The target, a VRR-NUC domain-containing protein: MTLLAALDHLDMAVKPTPLFPVEPRDKRPASELSRQTAFLRLLRMQAPGVMAWAVPNAGKRGLKAQAQARSEGMTSGVFDVHVAWNHGTAALEFKSGTGTLSDNQVEWGNAMHERGHRVACVRTPEAALELLSHWGAPVRPVR

The starting design, an 82-residue minibinder: MDPDLKEYFEEHLQTMEFLVREAVRMGATKENLEGHLDYFYINALILMKEALEMGFDEDDLDELLAEFHRRANRLREEFDAQ

Predicted starting complex, target first:
């Protein structure tokens, strides 16, 4: 199957509203990166059966430099944090308290959601761990 | 093929192989395996769509998609052999 044929089978219809959970905005000053880093630390402590990776760490920087050289912007909406455990996967987009999803992030998240994959926009590490636990990830109870 | 594109997708494929094998070690069923493979497949398609929009060669992207399927099938064969 060619790439174009495979893309036709993927439903990428534009949907302006997220079909997945979005944590409400907050007024805490913590940055997106700070919130994501805190989550990954808590995940390692409370969920050793959950594996995590981040898409920006997968060599995407080389492709981004080439897009800039070709005078094209990066338009991917792929979420930054990906997790897997024995029976499931999930993707989480961390935002600052006031940050919003781009149209491309909504499109990507909706496409994954419609395929039955778990996605959410989160702002706090606690909400992220609660969602993973709700989705059946092996998260240890906090005492 | 552009070496940055090739390296990026190789890293994606190696991540898939590691995580799928770990999920199986932790007791994943065949249905769970297929869910993991579909997750990586959709991600690969979206990233290839971005690369196509950036002007990368379509034939190169078709080859990367074919390599994805070869590796996914190898993971299925490993599962079936245990």
């Amino acid at each position: 199957m060619t790439l174009l044929a495979a893309l036709d089978h993927l439903d990428m219809a534009v949907k302006p509203t997220p079909l997945f959970p979005v944590e409400p905005r907050d007024k805490r000053p913590a940055s997106e990166l700070s919130r994501q880093t805190a989550f990954l630390r808590l995940l390692r402590m409370q969920a050793p059966g959950v594996m995590a990776w981040a898409v920006p760490n997968a060599g995407k920087r080389g492709l981004k430099a080439q897009a800039q050289a070709r005078s094209e912007g990066m338009t991917s909406g792929v979420f930054d944090v990906h997790v897997a455990w024995n029976h499931g996967t999930a993707a989480l987009e961390f935002k600052s308290g006031t940050g919003t999803l781009s149209d491309n992030q909504v499109e990507w998240g909706n496409a994954m959601h419609e395929r039955g994959h778990r996605v959410a926009c989160v702002r706090t590490p606690e909400a992220a761990l609660e969602l993973l636990s709700h989705w059946g990830a092996p998260v240890r109870p906090v005492r | 093929m552009d070496p940055d594109l090739k390296e990026y997708f190789e890293e994606h494929l190696q991540t898939m192989e590691f995580l799928v094998r770990e999920a199986v070690r932790m007791g994943a069923t065949k249905e769970n395996l297929e869910g993991h493979l579909d997750y990586f497949y959709i991600n690969a398609l979206i990233l290839m769509k971005e690369a196509l929009e950036m002007g990368f060669d379509e034939d190169d992207l078709d080859e990367l998609l074919a390599e994805f399927h070869r590796r996914a099938n190898r993971l299925r064969e490993e599962f079936d052999a245990q």

The site centres on target strands carrying M51, W53 and H82, beside a helix carrying W108, M112 and R115. Loops around L63 and N86 extend this surface, as does a leucine-rich helix at the target's N-terminus. The binder lays its first two helices across the site, while its third meets that N-terminal end.

All the structures and binding effects here are inferred by computation, and none has been measured. Each step is compared with the best design so far.

## Step 1: Position 22

Would changing E to L at position 22 make binding weaker than in the starting design, or stronger?

Result: Much weaker, the prediction says, so E22 stays. This glutamate in the first helix rests against the target's M51. Leucine might seem a natural partner for methionine, yet the variant cannot be placed reliably on the target. The M51 contact alone doesn't explain why.

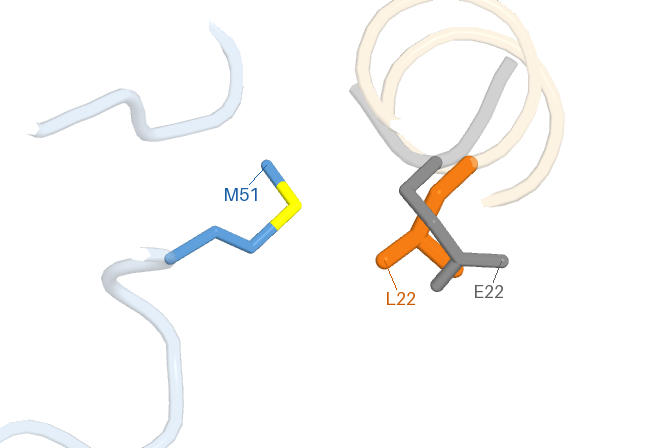
E to L at position 22 near target M51, overlaid on the earlier pose, with the old side chain gray, the new one orange and target residues blue. Dashes in these pictures mark polar contacts in a single prediction; a bond that most other predictions lack is treated as absent in the text.

## Step 2: Position 43

Up, down or flat: where does predicted binding go after N to V at position 43?

Result: Up, by a lot, making this the best design so far. In the second helix, N43 hydrogen-bonds to the target's W108. Valine gives up that bond and only brushes target V55, V78, H82 and W108. These surroundings are largely nonpolar, so a small hydrophobic group probably suits them better than an amide that must shed water.

Other contacts shift too: the binder's Y39 now meets target A91, and its I46 meets target V78.

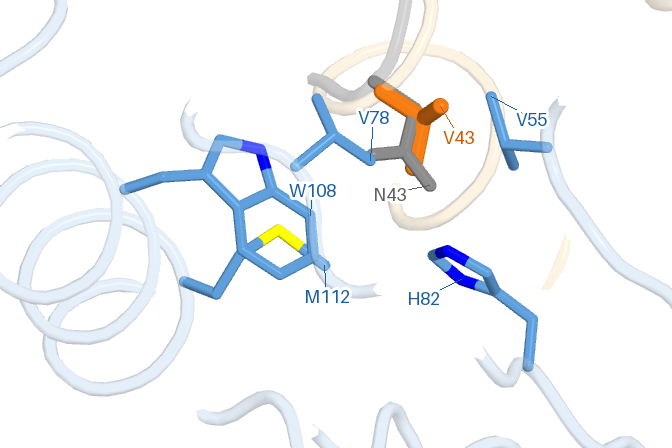
N to V at position 43, among target V55, V78, H82, W108 and M112.

## Step 3: Position 26

Is M to L at position 26 expected to raise affinity or reduce it?

Result: Neither, as modelled, and M26 remains. Leucine loses methionine's contact with target M51 but keeps both the packing and the backbone hydrogen bond with target N86. Reaching M51 from here appears to matter little.

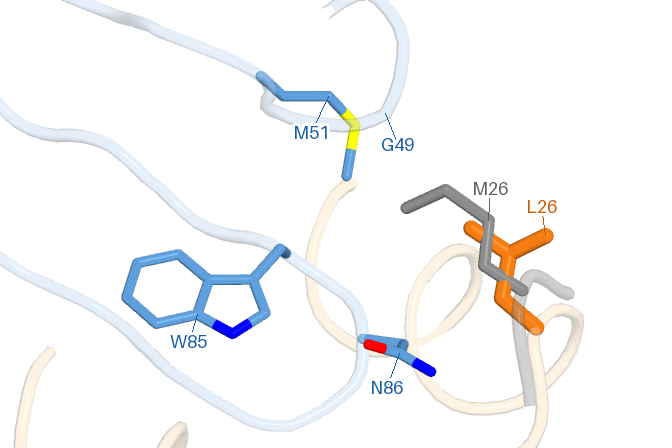
M to L at position 26, with target M51, W85 and N86.

## Step 4: Position 8

What should we expect from Y to R at position 8, relative to the best design so far?

Result: Binding is predicted to suffer badly, so Y8 stays. The tyrosine lies against the target's P56 and hydrogen-bonds to its backbone. Arginine bonds to the backbone of target N57 instead, without that packing. Aromatic rings sit well against proline, which may be why a substitute hydrogen bond isn't enough.

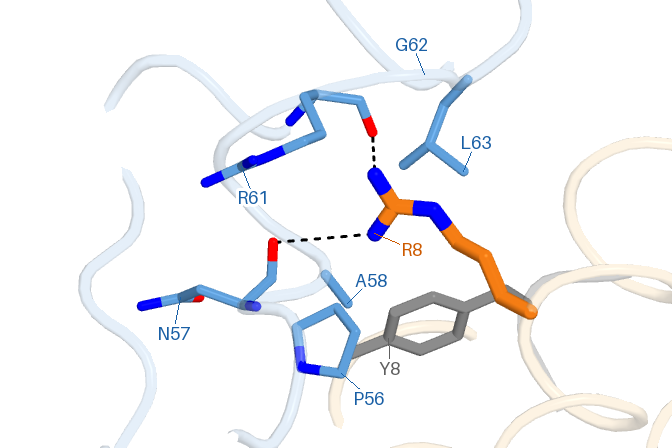
Y to R at position 8, beside target P56, N57, A58, R61 and L63.

## Step 5: Position 43

Is it fair to say that V to Q at position 43 outperforms the best design so far?

Result: No, its predicted binding falls far short, and we keep V43. Valine's light contacts with target V55, V78, H82 and W108 give way to a complex too uncertain to interpret. A longer, polar side chain plausibly fits this nonpolar spot poorly.

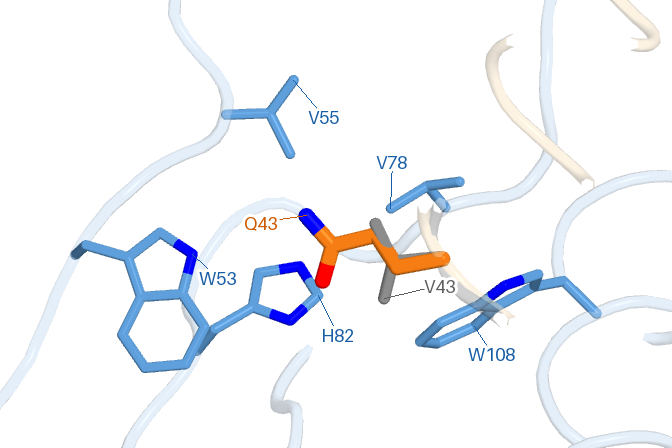
V to Q at position 43, with target W53, V55, V78, H82 and W108.

## Step 6: Position 38

Would D to F at position 38 weaken binding or strengthen it?

Result: Weaken it greatly, by prediction, so the edit is dropped. The binder's D38, in the second helix, forms a salt bridge with target R115 and a hydrogen bond with target H117. Phenylalanine can supply neither, a likely reason that no dependable binding arrangement emerges.

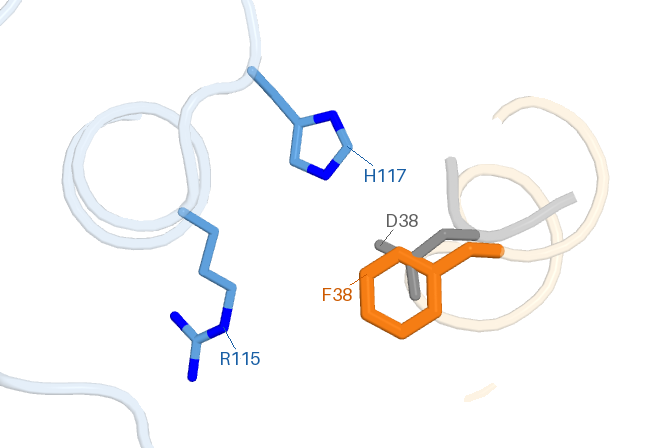
D to F at position 38, next to target R115 and H117.

## Step 7: Position 38

Does predicted binding rise, fall or hold after D to Y at position 38?

Result: It falls sharply, and D38 stays. Tyrosine still leans on the target's H117, but the hydrogen bond to it and the salt bridge to target R115 are gone. Next door, the binder's Y39 loses packing against target A90 and A91. A bulky ring, even with a hydroxyl, seems a poor stand-in for a compact negative charge.

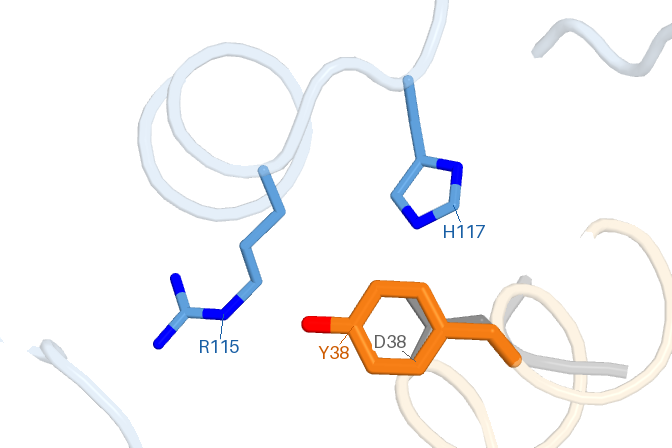
D to Y at position 38, next to target R115 and H117.

## Step 8: Position 43

Should V to R at position 43 enhance affinity or reduce it?

Result: A large reduction is expected, so valine remains. Where V43 sits lightly against target V78 and W108, arginine leaves the binder without a trustworthy placement. Burying a long, charged group here is probably costly. Asparagine, glutamine and arginine all trail valine, which points to a preference for something small and nonpolar.

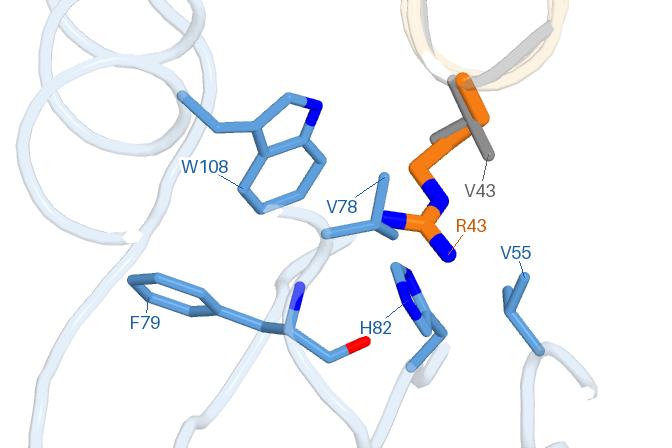
V to R at position 43, overlaid on the earlier pose, with target V55, V78, F79, H82 and W108.

## Step 9: Position 22

What is the outlook for binding after E to R at position 22?

Result: Much poorer in the prediction, and the edit is set aside. Arginine touches target M51 just as glutamate does. Nearby, the binder's M26 loses M51, and its H36 trades a hydrogen bond to the backbone of target W85 for one to N86. The reversed charge may matter, but these contacts give no clear cause for so large a drop.

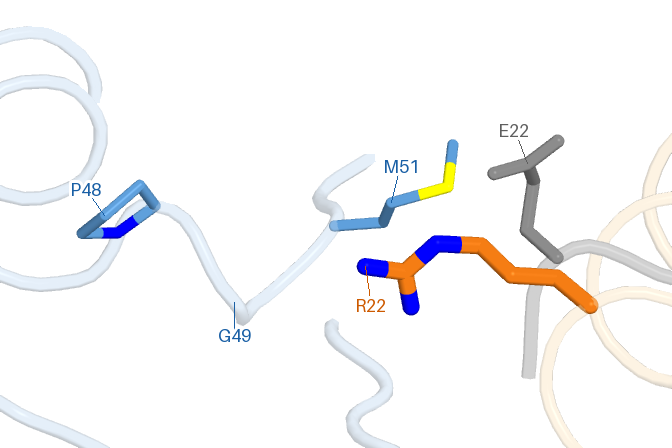
E to R at position 22, with target P48, G49 and M51.

## Step 10: Position 4

Does D to Q at position 4 beat the best design so far?

Result: No, predicted binding is on par, and D4 stays. Both side chains, early in the first helix, merely graze the target loop at G62 and L63, with glutamine also skimming K64. Contacts come and go elsewhere, but this position looks peripheral.

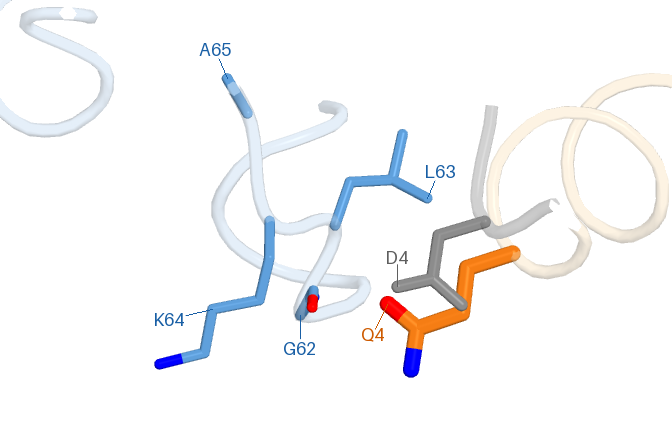
D to Q at position 4, beside target G62, L63, K64 and A65.

## Step 11: Positions 38 and 47

Would D to E at position 38, together with L to V at position 47, give weaker or stronger binding?

Result: Weaker, as computed, so neither is kept. E38 preserves the salt bridge to target R115 and the hydrogen bond to target H117, though it no longer packs against the histidine. Farther along the second helix, the shorter V47 loses leucine's hold on target V55 and V78. Either loss could be responsible, and this step cannot separate them.

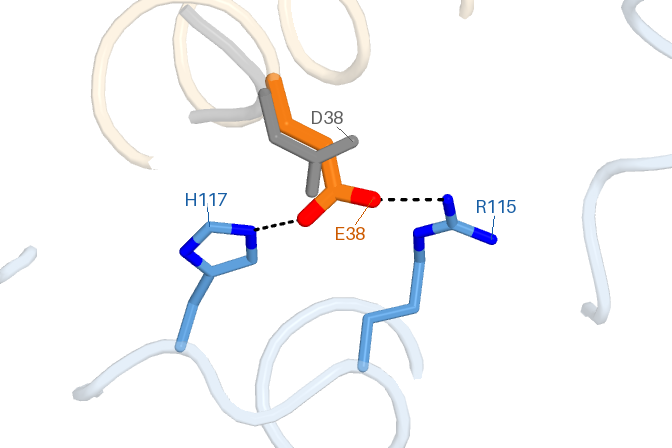
D to E at position 38, with target R115 and H117.

## Step 12: Position 46

Up, down or flat: how does modelled binding respond to I to F at position 46?

Result: Up, and this becomes the best design so far. Isoleucine contacts the target's M12, V78 and W108. Phenylalanine keeps W108 and exchanges the others for L10, E107 and A111, spanning two target helices. The broad ring probably covers this surface more fully.

The binder's K49 also gains a salt bridge with target E107, while its E50 gives up hydrogen bonds to target S76 and G77.

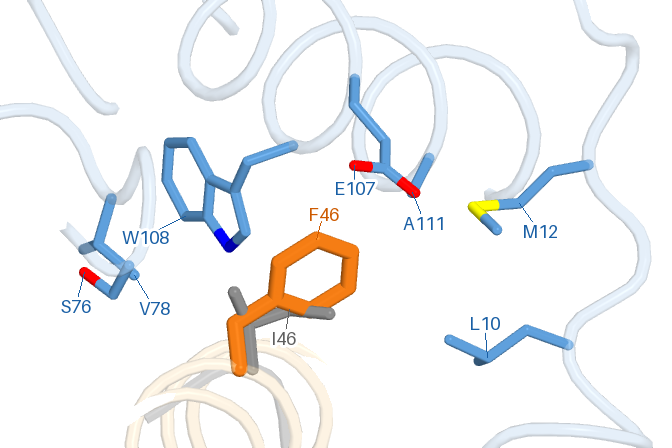
I to F at position 46, among target L10, M12, V78, E107, W108 and A111.

## Step 13: Positions 45 and 62

Are L to P at position 45 and D to H at position 62 together expected to help affinity or hurt it?

Result: They are expected to hurt it severely, and both are discarded. The binder's L45 lies against target A6 and L10, while D62, in its third helix, touches target T2 and hydrogen-bonds to the backbone of L3. Neither replacement keeps a stable contact. Proline may also distort the second helix, though the blame cannot be assigned to one edit.

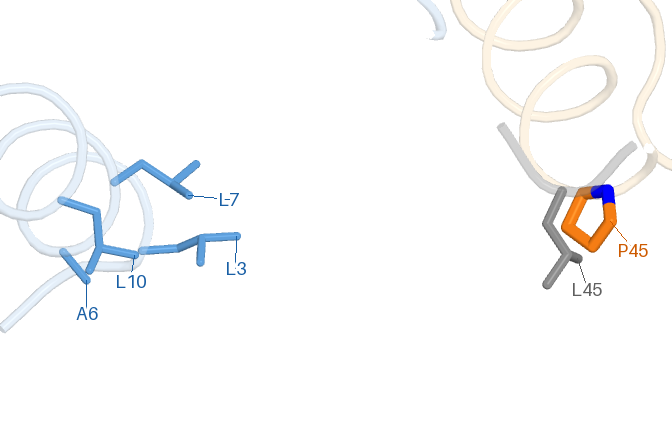
L to P at position 45, facing target L3, A6, L7 and L10.

## Step 14: Positions 19 and 45

How should L to Y at position 19, plus L to W at position 45, compare with the best design so far?

Result: Binding is predicted to be impaired, so both leucines stay. Y19 retains contact with target M51 and W53 and adds a hydrogen bond to the backbone of A52. W45 keeps target L10 but loses A6, and the binder's Y39 parts from target W53. Extra bulk at either position may disturb the fit more than the new bond repays.

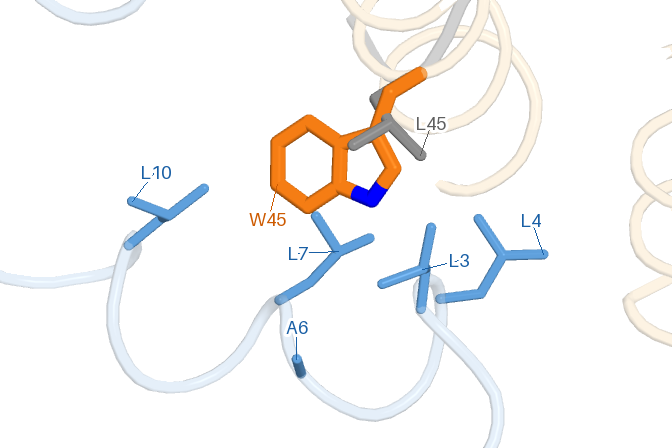
L to W at position 45, facing target L3, L4, A6, L7 and L10.

## Step 15: Positions 19 and 48

Can we say that L to V at position 19, with M to L at position 48, outperforms the best design so far?

Result: Yes, predicted binding improves, and both edits carry forward. V19 still rests on target M51 and W53, and L48 still meets target L3. These compact hydrophobic side chains may fit more comfortably, but the unchanged partners don't explain the gain or reveal which edit supplies it.

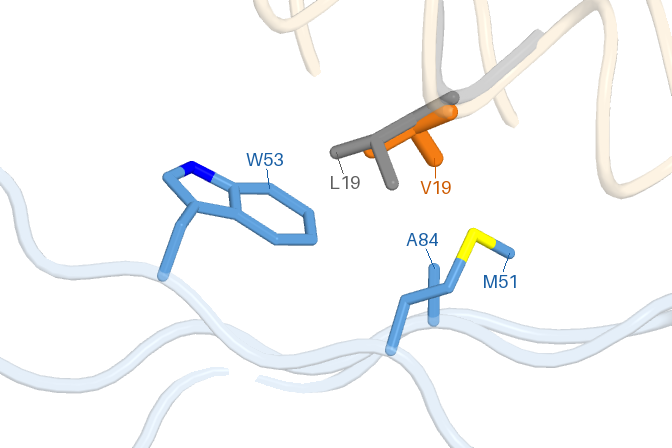
L to V at position 19, with target M51, W53 and A84.

## Step 16: Positions 15 and 22

Would T to W at position 15 and E to F at position 22 loosen binding or tighten it?

Result: Loosen it considerably, according to the prediction, so neither is adopted. T15 and E22 sit against target W53 and M51, respectively. With both aromatics, the binder docks differently: W15 contacts target L19, P21 and H113, and F22 contacts target P21, V22, E23 and L131. Perhaps the original arrangement cannot accommodate one or both rings.

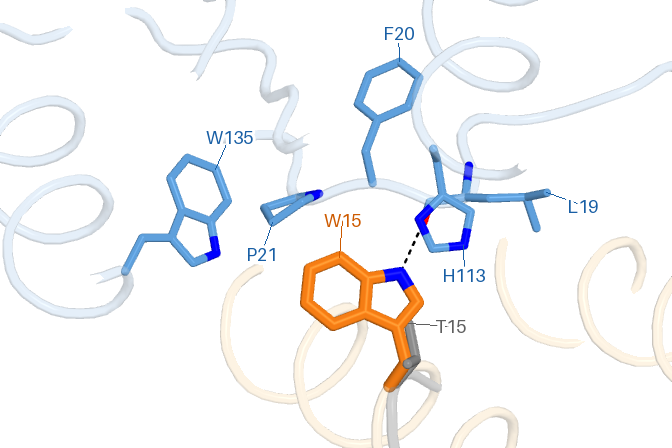
T to W at position 15, with the earlier binder overlaid on the variant's pose, near target L19, P21 and H113.

## Step 17: Positions 48 and 49

Is predicted binding up, down or flat after L to V at position 48 and K to M at position 49?

Result: Flat, so L48 and K49 remain. Valine maintains the contact with target L3. Methionine gives up lysine's salt bridge to target E107, keeps L7 and adds L10. New hydrophobic packing may offset the lost charge pair, although paired edits can mask each other's effects.

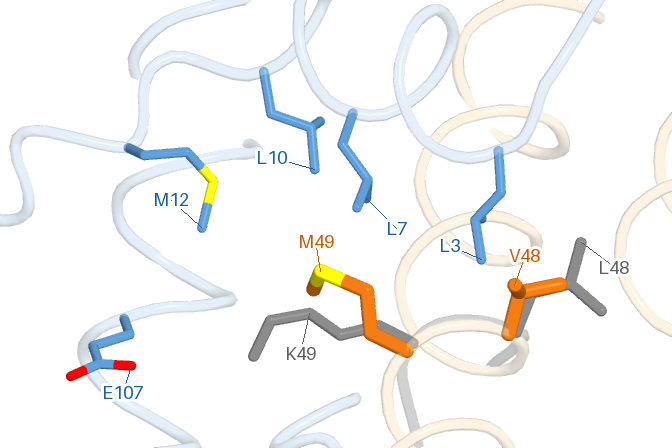
L to V at position 48 and K to M at position 49, with target L3, L7, L10 and E107.

## Step 18: Position 7

Is E to S at position 7 expected to enhance affinity or reduce it?

Result: It is expected to do neither, and E7 stays. The glutamate's salt bridge with target R61 becomes a hydrogen bond from serine. A neutral polar partner appears sufficient for this loop arginine.

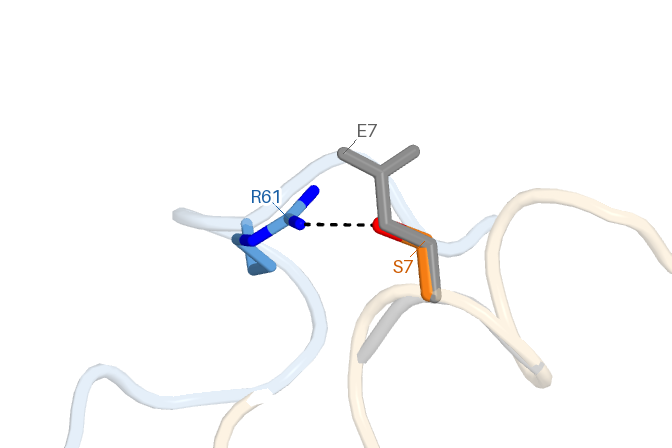
E to S at position 7, beside target R61.

## What this target wants

The overall best design comes from step 15. It combines N to V at position 43, I to F at position 46, L to V at position 19 and M to L at position 48. Its interface is confidently modelled, and its predicted binding is far better than the starting design's.

Its sequence: MDPDLKEYFEEHLQTMEFVVREAVRMGATKENLEGHLDYFYIVALFLLKEALEMGFDEDDLDELLAEFHRRANRLREEFDAQ

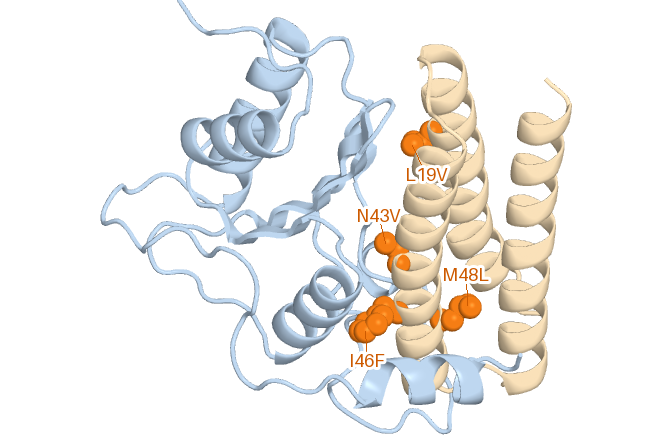
The whole final complex, with the target pale blue, the binder pale orange and side chains that differ from the start as orange spheres.

The predictions favor a largely hydrophobic face on the binder's second helix, with size matched to position: a small valine at 43 near target V78 and W108, an aromatic ring at 46 between target L10 and W108, and leucines at 45, 47 and 48, though those were only varied in paired edits. Beside this face, they favor aspartate at 38 for target R115 and H117. The binder's H36 and Y39 also make extensive contacts but are untested.

On the first helix, the predictions favor tyrosine at 8 against target P56, glutamate at 22, and a modest hydrophobic side chain at 19 over target M51 and W53. Binder positions 4, 7 and 26 tolerate the replacements tried.

They argue against polar or charged groups at 43, aromatics at 38, arginine at 8, and leucine or arginine at 22. With less certainty, since the edits came in pairs, they also discourage proline at 45, histidine at 62 and large rings at 15, 19, 22 or 45.